# Side-chain replacements in a minibinder against a bacterial DUF6891 protein

The surface that the binder covers on this bacterial DUF6891 domain-containing protein is formed from helices and loops. Tyrosines and aliphatic side chains lie there among charged and polar residues. The binder, a helical chain of 64 residues, meets it with its second, third and fourth helices and a connecting loop.

Target sequence: MNDTDKYILDTIRTYVWSDFYDASDVLQVIDDILEDKADEAMLRSAVAPEFEKKAIAEASWPNETDCDRLDRAFDQLNENGIIALQNAGYTMSDGLSDVGEELQQRGRANAKGYCFYHGQDLERAVSGGGLMIAFGDLDDDKTAKTKIGSLVRDVFESHGFSTEWNGDPETRIGIPNIEWKRRKSR

Starting binder sequence: MKTVLELLKENGVDASAEEIKAYFKYDEDYKELFKAIDSGSSADISAAKLRRYKKAFKLAAARK

Predicted structure:
Amino acid sequence: MNDTDKYILDTIRTYVWSDFYDASDVLQVIDDILEDKADEAMLRSAVAPEFEKKAIAEASWPNETDCDRLDRAFDQLNENGIIALQNAGYTMSDGLSDVGEELQQRGRANAKGYCFYHGQDLERAVSGGGLMIAFGDLDDDKTAKTKIGSLVRDVFESHGFSTEWNGDPETRIGIPNIEWKRRKSR
Amino acid sequence: MKTVLELLKENGVDASAEEIKAYFKYDEDYKELFKAIDSGSSADISAAKLRRYKKAFKLAAARK
């Protein structure tokens, strides 16, 4: 198995275990990142067994996982005037664009700030590297942005997460100890 | 020695330096990529990082 195959296999596993992508989505990711050196047939054949492994593992998880608590924290933020998005695009620019679209749908008067993690953050979290949360206000005001950061951090801490943040509005809030166990059931 | 842009183009990332910088404008992890693009050198970019950049651009572009 060459390094290209290992890299794509790692991506397959990450996307399956993330619970944000179904089998057709994962096959599309293979199409998007495939390289000439890759063993395409082997990689495509690995998708269904990985979903089966995850489905079996779900039975052994606690009734409430960190991902269930994360979902509730995001729900609370959305209920309290924060546009809070999970798996928002793949980059910061995508995440900010998704926030802008959501703001337009909700109306500016109904939101005071935002937070999100994007697909690269998801990949890191699924791999055990922790989760990074972007946040901000809607007026590009450092004092308001810092207040949004404090509110977002406090909500995650109230749901039992340890956070790492230096209070700087130009940095992101870290959740270093999250265990990514997300069940298909919604 | 091929540039970072030439390496990316060979792997299906058909984008200008400006387009790549726009996609990752607010992503601090990509400042090393921007420096490599500006210098025209791939010498300081590991193969593992190049794979990461290729994947990230392809997935960001695919979401549009």

All structures and effects on binding described here come from computational prediction, not from experiment. Each mutant is made from, and compared with, the template, meaning the best design up to that point. Replacements are always in the binder.

## p.Lys55Ala/p.Ala56Leu

In the fourth helix, Lys55 lies against target Tyr7, hydrogen-bonds to target Thr11 and forms a salt bridge with target Glu123, while Ala56 rests on target Tyr90. The mutant is predicted to bind far less tightly than the template and is discarded. It yields no reliable model of the complex. Lost lysine contacts, crowding by leucine, or both could be responsible.

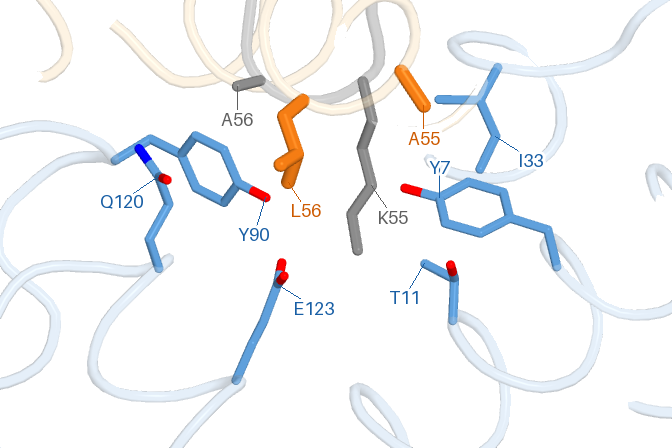
The p.Lys55Ala/p.Ala56Leu site near target Tyr7, Thr11, Tyr90 and Glu123, with old side chains in gray, new ones in orange and target residues in blue. These views use one predicted model apiece and draw its polar contacts as dashes; the text goes by what most predictions agree on, which may be fewer bonds.

## p.Ala62Arg

Ala62, near the end of the fourth helix, rests against target Asp32. The mutant is probably a better binder, according to the prediction, and becomes the template. Arginine forms a salt bridge with that aspartate and lies along target Gln28. A long, positive side chain appears to exploit an acidic site that a methyl group can only touch.

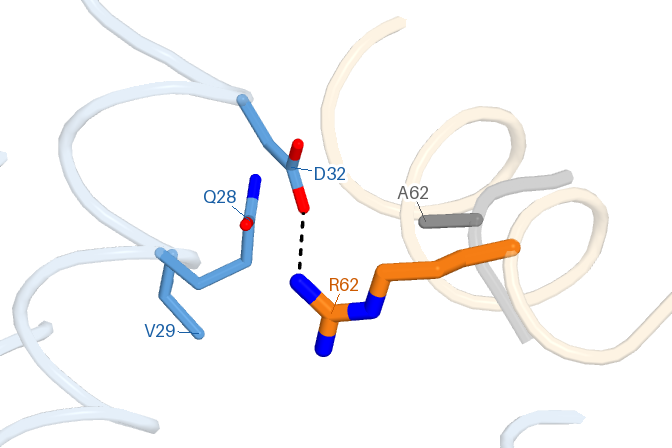
The p.Ala62Arg replacement beside target Gln28, Val29 and Asp32.

## p.Lys58Glu/p.Ala60Met

One turn earlier, Lys58 also contacts target Asp32, whereas Ala60 only grazes target Asp94. The predicted effect on binding is unfavorable, and the template is kept. Glu58 puts a negative charge beside the aspartate, and Met60 gains no firm contact. Repulsion is a plausible cause, although this pair cannot separate the two replacements.

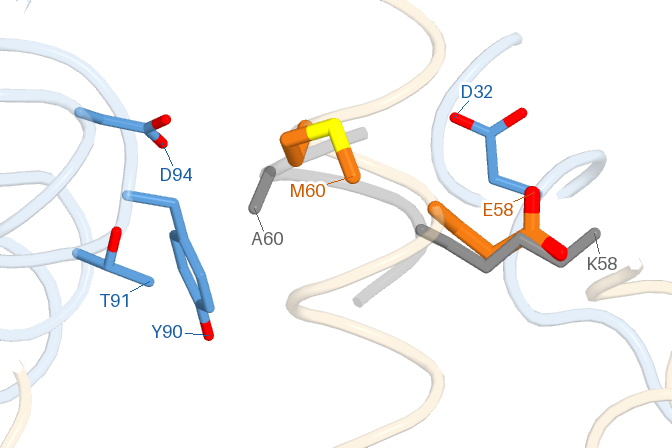
The p.Lys58Glu/p.Ala60Met site with target Asp32, Tyr90, Thr91 and Asp94.

## p.Arg62Ser

Arg62 pairs with target Asp32 and leans on target Gln28. The serine variant is expected to bind less tightly than the template and is set aside. Serine scarcely reaches the aspartate, and the salt bridge is gone. With both alanine and serine ranking below arginine, length and positive charge seem to be what this position rewards.

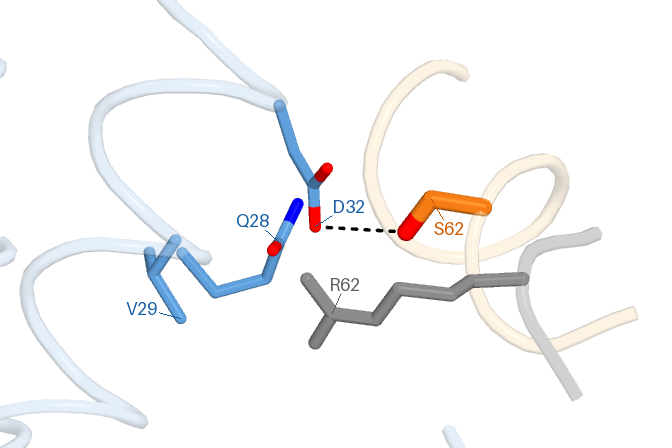
The p.Arg62Ser replacement near target Gln28, Val29 and Asp32.

## p.Tyr23Ile

Tyr23, in the second helix, makes a backbone hydrogen bond with target Ser93. Modelling marks the mutant as a probable improvement, and it becomes the template. Isoleucine makes only glancing contact with target Thr91 and Ser93. Elsewhere, binder Asp27 gains a hydrogen bond to target Gln120, and binder Lys54 takes over from Arg51 in pairing with target Glu35. The local contacts do not explain the gain, which may be indirect.

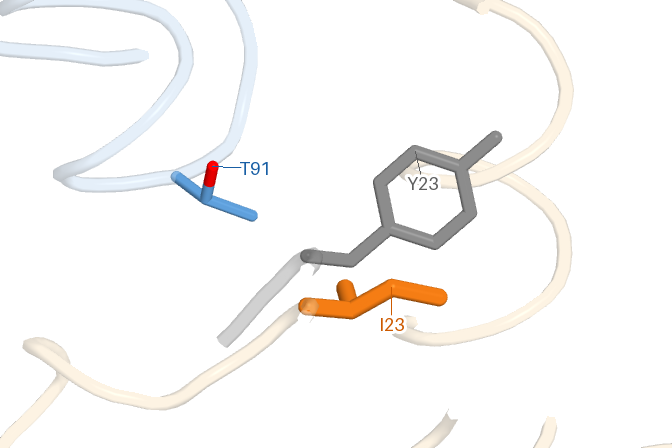
The p.Tyr23Ile replacement beside target Thr91.

## p.Tyr26Val/p.Asp27Tyr

Both residues lie in the loop after the second helix. Tyr26 rests on target Met92, while Asp27 contacts target Thr91 and Met92 and hydrogen-bonds to the Met92 backbone and to target Gln120. The computed effect on binding is strongly unfavorable, and the mutant is dropped. No dependable binding pose emerges. A bulky ring may fit poorly where aspartate makes close polar contacts, but the valine could also contribute.

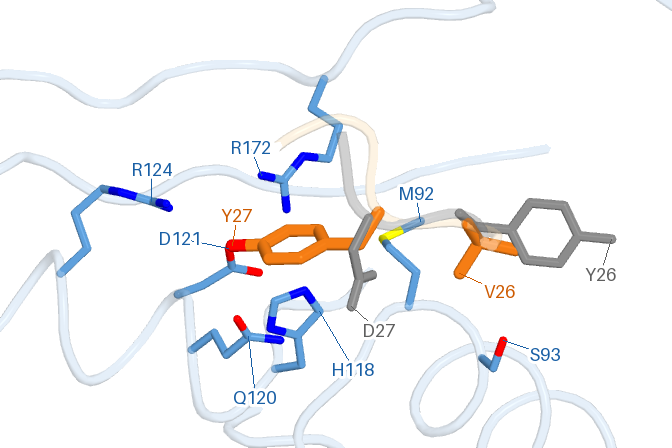
The p.Tyr26Val/p.Asp27Tyr mutant laid onto the earlier design's pose, near target Met92, Ser93, His118, Gln120 and Arg124.

## p.Tyr26Phe

This replacement removes only the hydroxyl from the ring that rests on target Met92. The mutant is predicted to bind about as tightly as the template, which is retained. Phenylalanine contacts target Met92 and Leu96, while binder Asp27 loses its bond to target Gln120. The hydroxyl seems dispensable against these nonpolar neighbors.

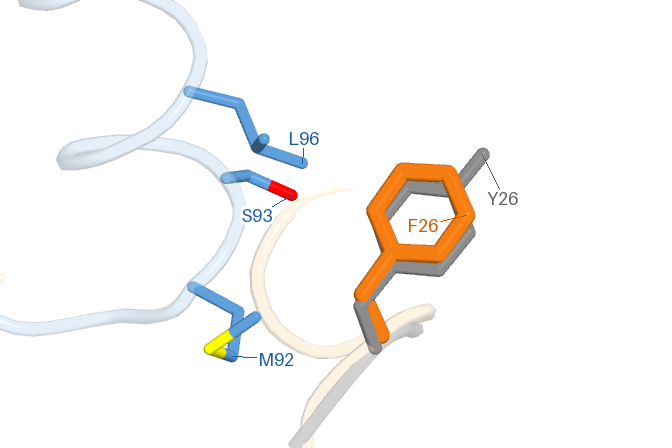
The p.Tyr26Phe replacement with target Met92, Ser93 and Leu96.

## p.Leu59Ile

Leu59, in the fourth helix, sits against target Tyr90. The prediction points to a better binder, and this mutant becomes the template. Isoleucine keeps the tyrosine contact and adds target Val29. Nearby, binder Arg51 regains target Glu35, and binder Lys54 returns to target Ile33 and the Leu34 backbone. Since the two side chains are isomers, the gain probably reflects a shape better matched to this hydrophobic patch.

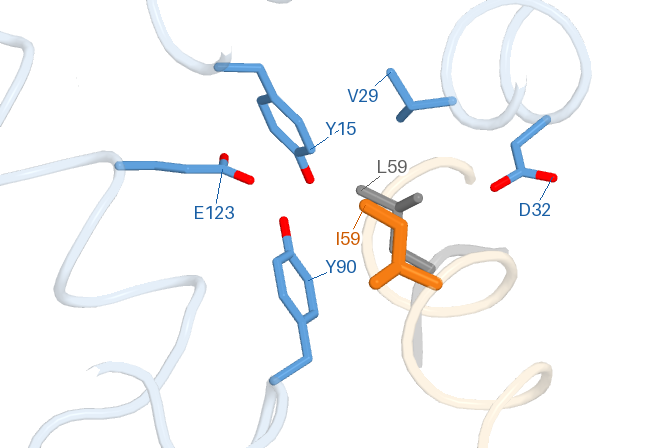
The p.Leu59Ile replacement among target Tyr15, Val29, Asp32, Tyr90 and Glu123.

## p.Lys58Glu

Lys58, still against target Asp32, is now replaced alone. The modelled effect on binding is unfavorable, and the template stands. Glutamate retains only a marginal contact with the aspartate, and binder Lys54 loses its hold on target Ile33 and Leu34. Charge reversal is therefore costly without p.Ala60Met, consistent with an acidic surface that disfavors another carboxylate here.

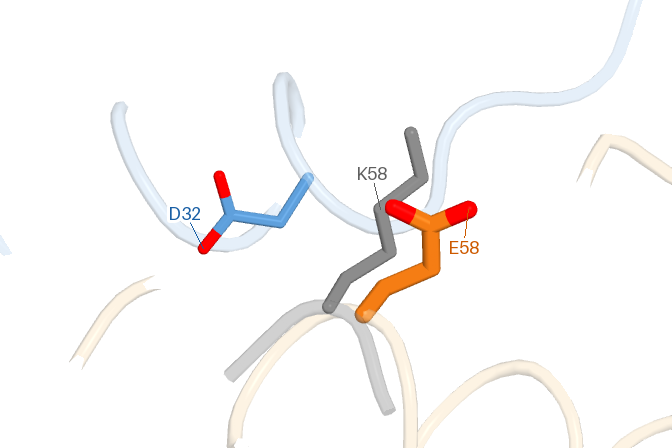
The p.Lys58Glu replacement beside target Asp32.

## p.Ala56Leu

In the current template, Ala56 only brushes target Tyr90 and Gln120. The leucine variant is expected to bind far less tightly and is rejected. Leucine presses on both residues, but binder Arg51 loses its bonds to target Thr4, Tyr7 and Glu35. The added bulk may shift the fourth helix, so that closer local contact comes at a cost elsewhere. This replacement could also account for much of the first mutant's decline.

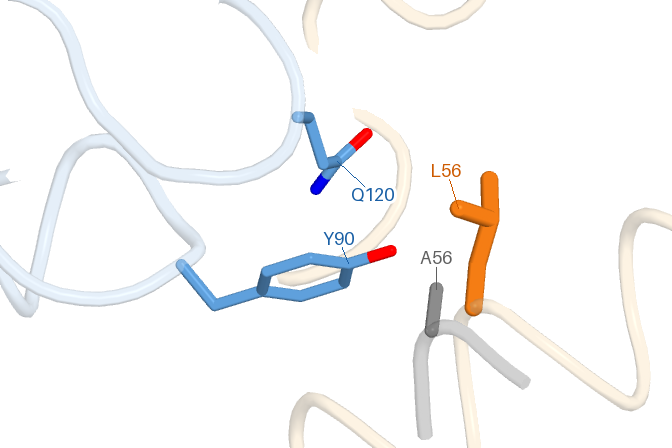
The p.Ala56Leu replacement with target Tyr90 and Gln120.

## p.Ala22Pro/p.Asp27Pro

Ala22, in the second helix, lightly touches target Ser93, and Asp27 lies against target Thr91 and Met92, bonding to the latter's backbone. The mutant is probably a much worse binder, by prediction, and is not kept. Pro22 makes a backbone hydrogen bond with target Ser93, but Pro27 has no persistent contact, and binder Tyr30 no longer rests on target Gln120. Loss of the aspartate is a likely cause, although either proline could distort the backbone.

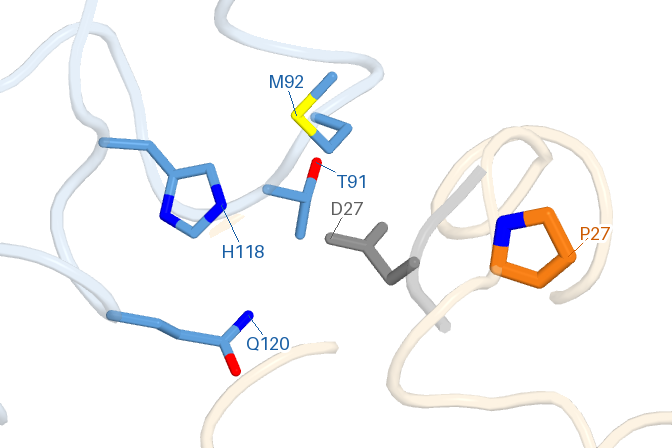
The p.Asp27Pro replacement near target Thr91, Met92, His118 and Gln120.

## p.Phe24Ala

Phe24, in the second helix, rests on target Thr91. The predicted effect of shortening it is strongly unfavorable, so the template is unchanged. Alanine loses the threonine and merely skims target Ser93. The ring probably supplies packing that a methyl group cannot, and it may also support the binder's own fold.

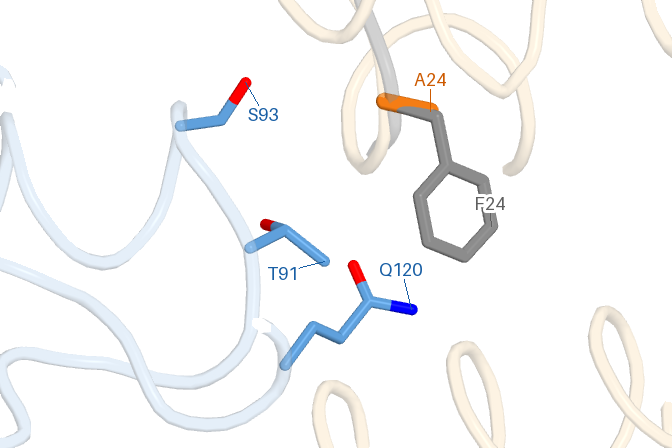
The p.Phe24Ala replacement with target Thr91, Ser93 and Gln120.

## p.Asn11Asp/p.Arg52Pro

Asn11, in the first helix, has no lasting target contact, and Arg52, in the fourth, just reaches target Tyr7. The mutant is computed to bind far less tightly than the template and is discarded. Asp11 brings a negative charge near target Glu35. Pro52 remains marginal to the interface, but its neighbor Arg51 loses a backbone hydrogen bond with target Tyr7. Repulsion and helix distortion by proline are both plausible, and neither is isolated.

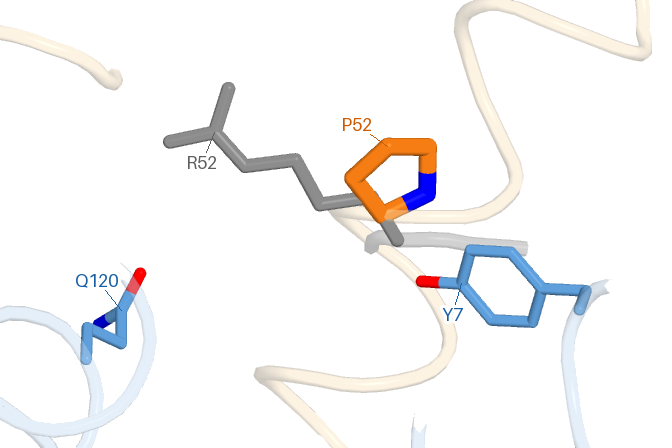
The p.Arg52Pro replacement near target Tyr7 and Gln120.

## p.Arg52Phe/p.Arg63Phe

Arg52 has only its light contact with target Tyr7, whereas Arg63, at the end of the same helix, touches target Gly89 and forms salt bridges with target Asp94 and Asp98. The prediction indicates a much poorer binder, and the template remains. The complex cannot be modelled with confidence. Phenylalanine cannot pair with carboxylates, which makes position 63 a reasonable suspect, though position 52 may share the cost.

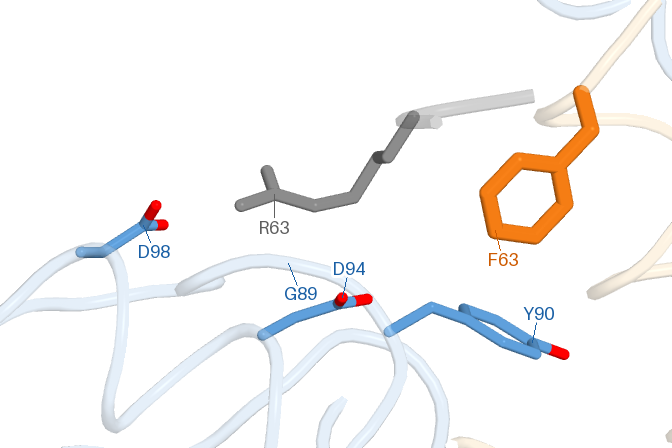
The p.Arg63Phe replacement laid onto the earlier design's pose, with target Gly89, Tyr90, Asp94 and Asp98.

## p.Tyr26Ser

Here the whole ring is removed from its place against target Met92. The expected effect on binding is essentially null, and the template is retained. Serine makes no sustained target contact, so the ring appears to contribute little overall. This tolerance suggests, without proving, that p.Asp27Tyr was the more damaging half of p.Tyr26Val/p.Asp27Tyr.

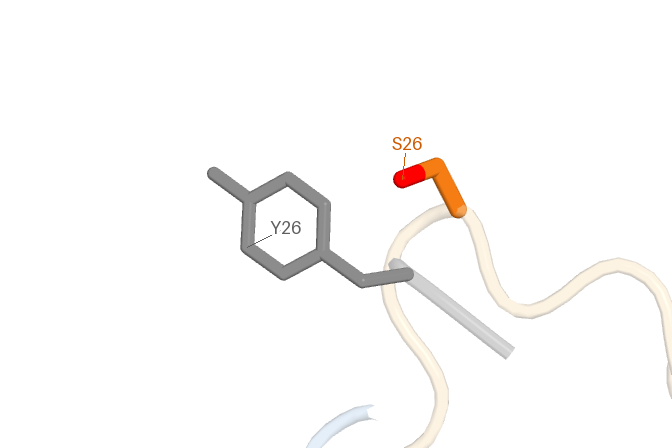
The p.Tyr26Ser site, with the old binder laid onto the new pose and no target residue close enough to be drawn.

## p.Lys55Asp/p.Lys58Arg

Lys55 now lies on target Ile33 and pairs with target Glu123, while Lys58 contacts target Asp32. The mutant is predicted to bind more tightly than the template and replaces it. Asp55 gives up the salt bridge but hydrogen-bonds to target Tyr7 and fits against both Tyr7 and Ile33. Arg58 hydrogen-bonds to the backbone of target Asp32, and binder Ile59 also comes against that residue. The new bonds may outweigh the lost ion pair, but neither replacement can be credited alone.

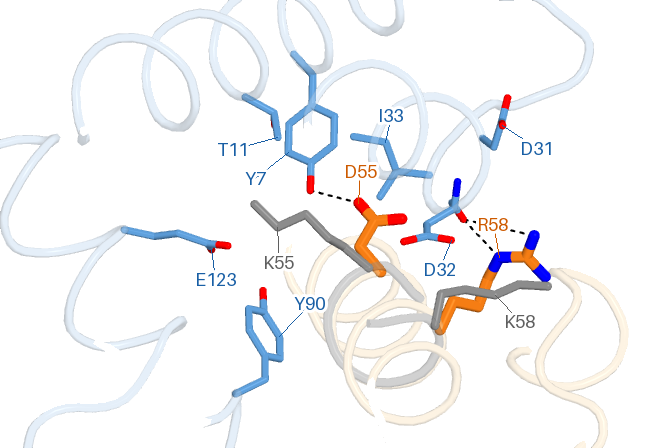
The p.Lys55Asp/p.Lys58Arg site with target Tyr7, Thr11, Asp32, Ile33 and Glu123.

## The resulting design

This last template, p.Tyr23Ile/p.Lys55Asp/p.Lys58Arg/p.Leu59Ile/p.Ala62Arg, is the best design overall. Its predicted binding is far better than that of the starting binder, and its interface is modelled with confidence.

Final binder sequence: MKTVLELLKENGVDASAEEIKAIFKYDEDYKELFKAIDSGSSADISAAKLRRYKDAFRIAARRK

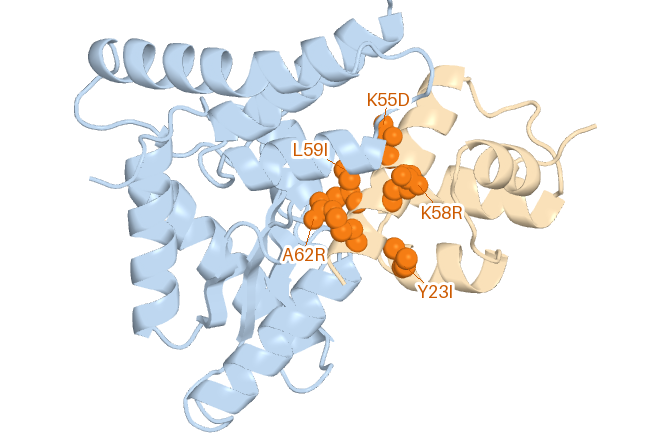
The whole final complex, with the target in pale blue, the binder in pale orange and side chains that differ from the start as orange spheres.

## What the target asks of a binder

The predictions favor a fourth helix that presents positive side chains to the target's acidic residues. Arginine at 62 and lysine or arginine at 58 suit target Asp32. Binder Arg51 and Lys54 pair with target Glu35, and binder Lys64 with target Asp94, although these were never varied. Within that helix, isoleucine at 59 fits the patch formed by target Val29, Ile33 and Tyr90, and alanine is preferred to leucine at 56. Aspartate at 55 can bond to target Tyr7, but was tested only alongside Arg58.

On the other side of the interface, the predictions favor phenylalanine at 24 against target Thr91 and, for unclear reasons, isoleucine over tyrosine at 23. Binder Asp27, bonded to the target Met92 backbone, seems worth keeping, as does Arg63, though both were replaced only in double mutants. Binder Asp29 and Tyr30 add untested polar contacts with target Arg124 and Gln120, respectively, while position 26 tolerates either a ring or serine.

The predictions argue against negative charge at 58, a short side chain at 62, bulk at 56 and loss of the ring at 24. On the weaker evidence of paired replacements, they also discourage prolines in the contacting helices and loop, and aromatic rings in place of the charged residues at 27, 52 and 63.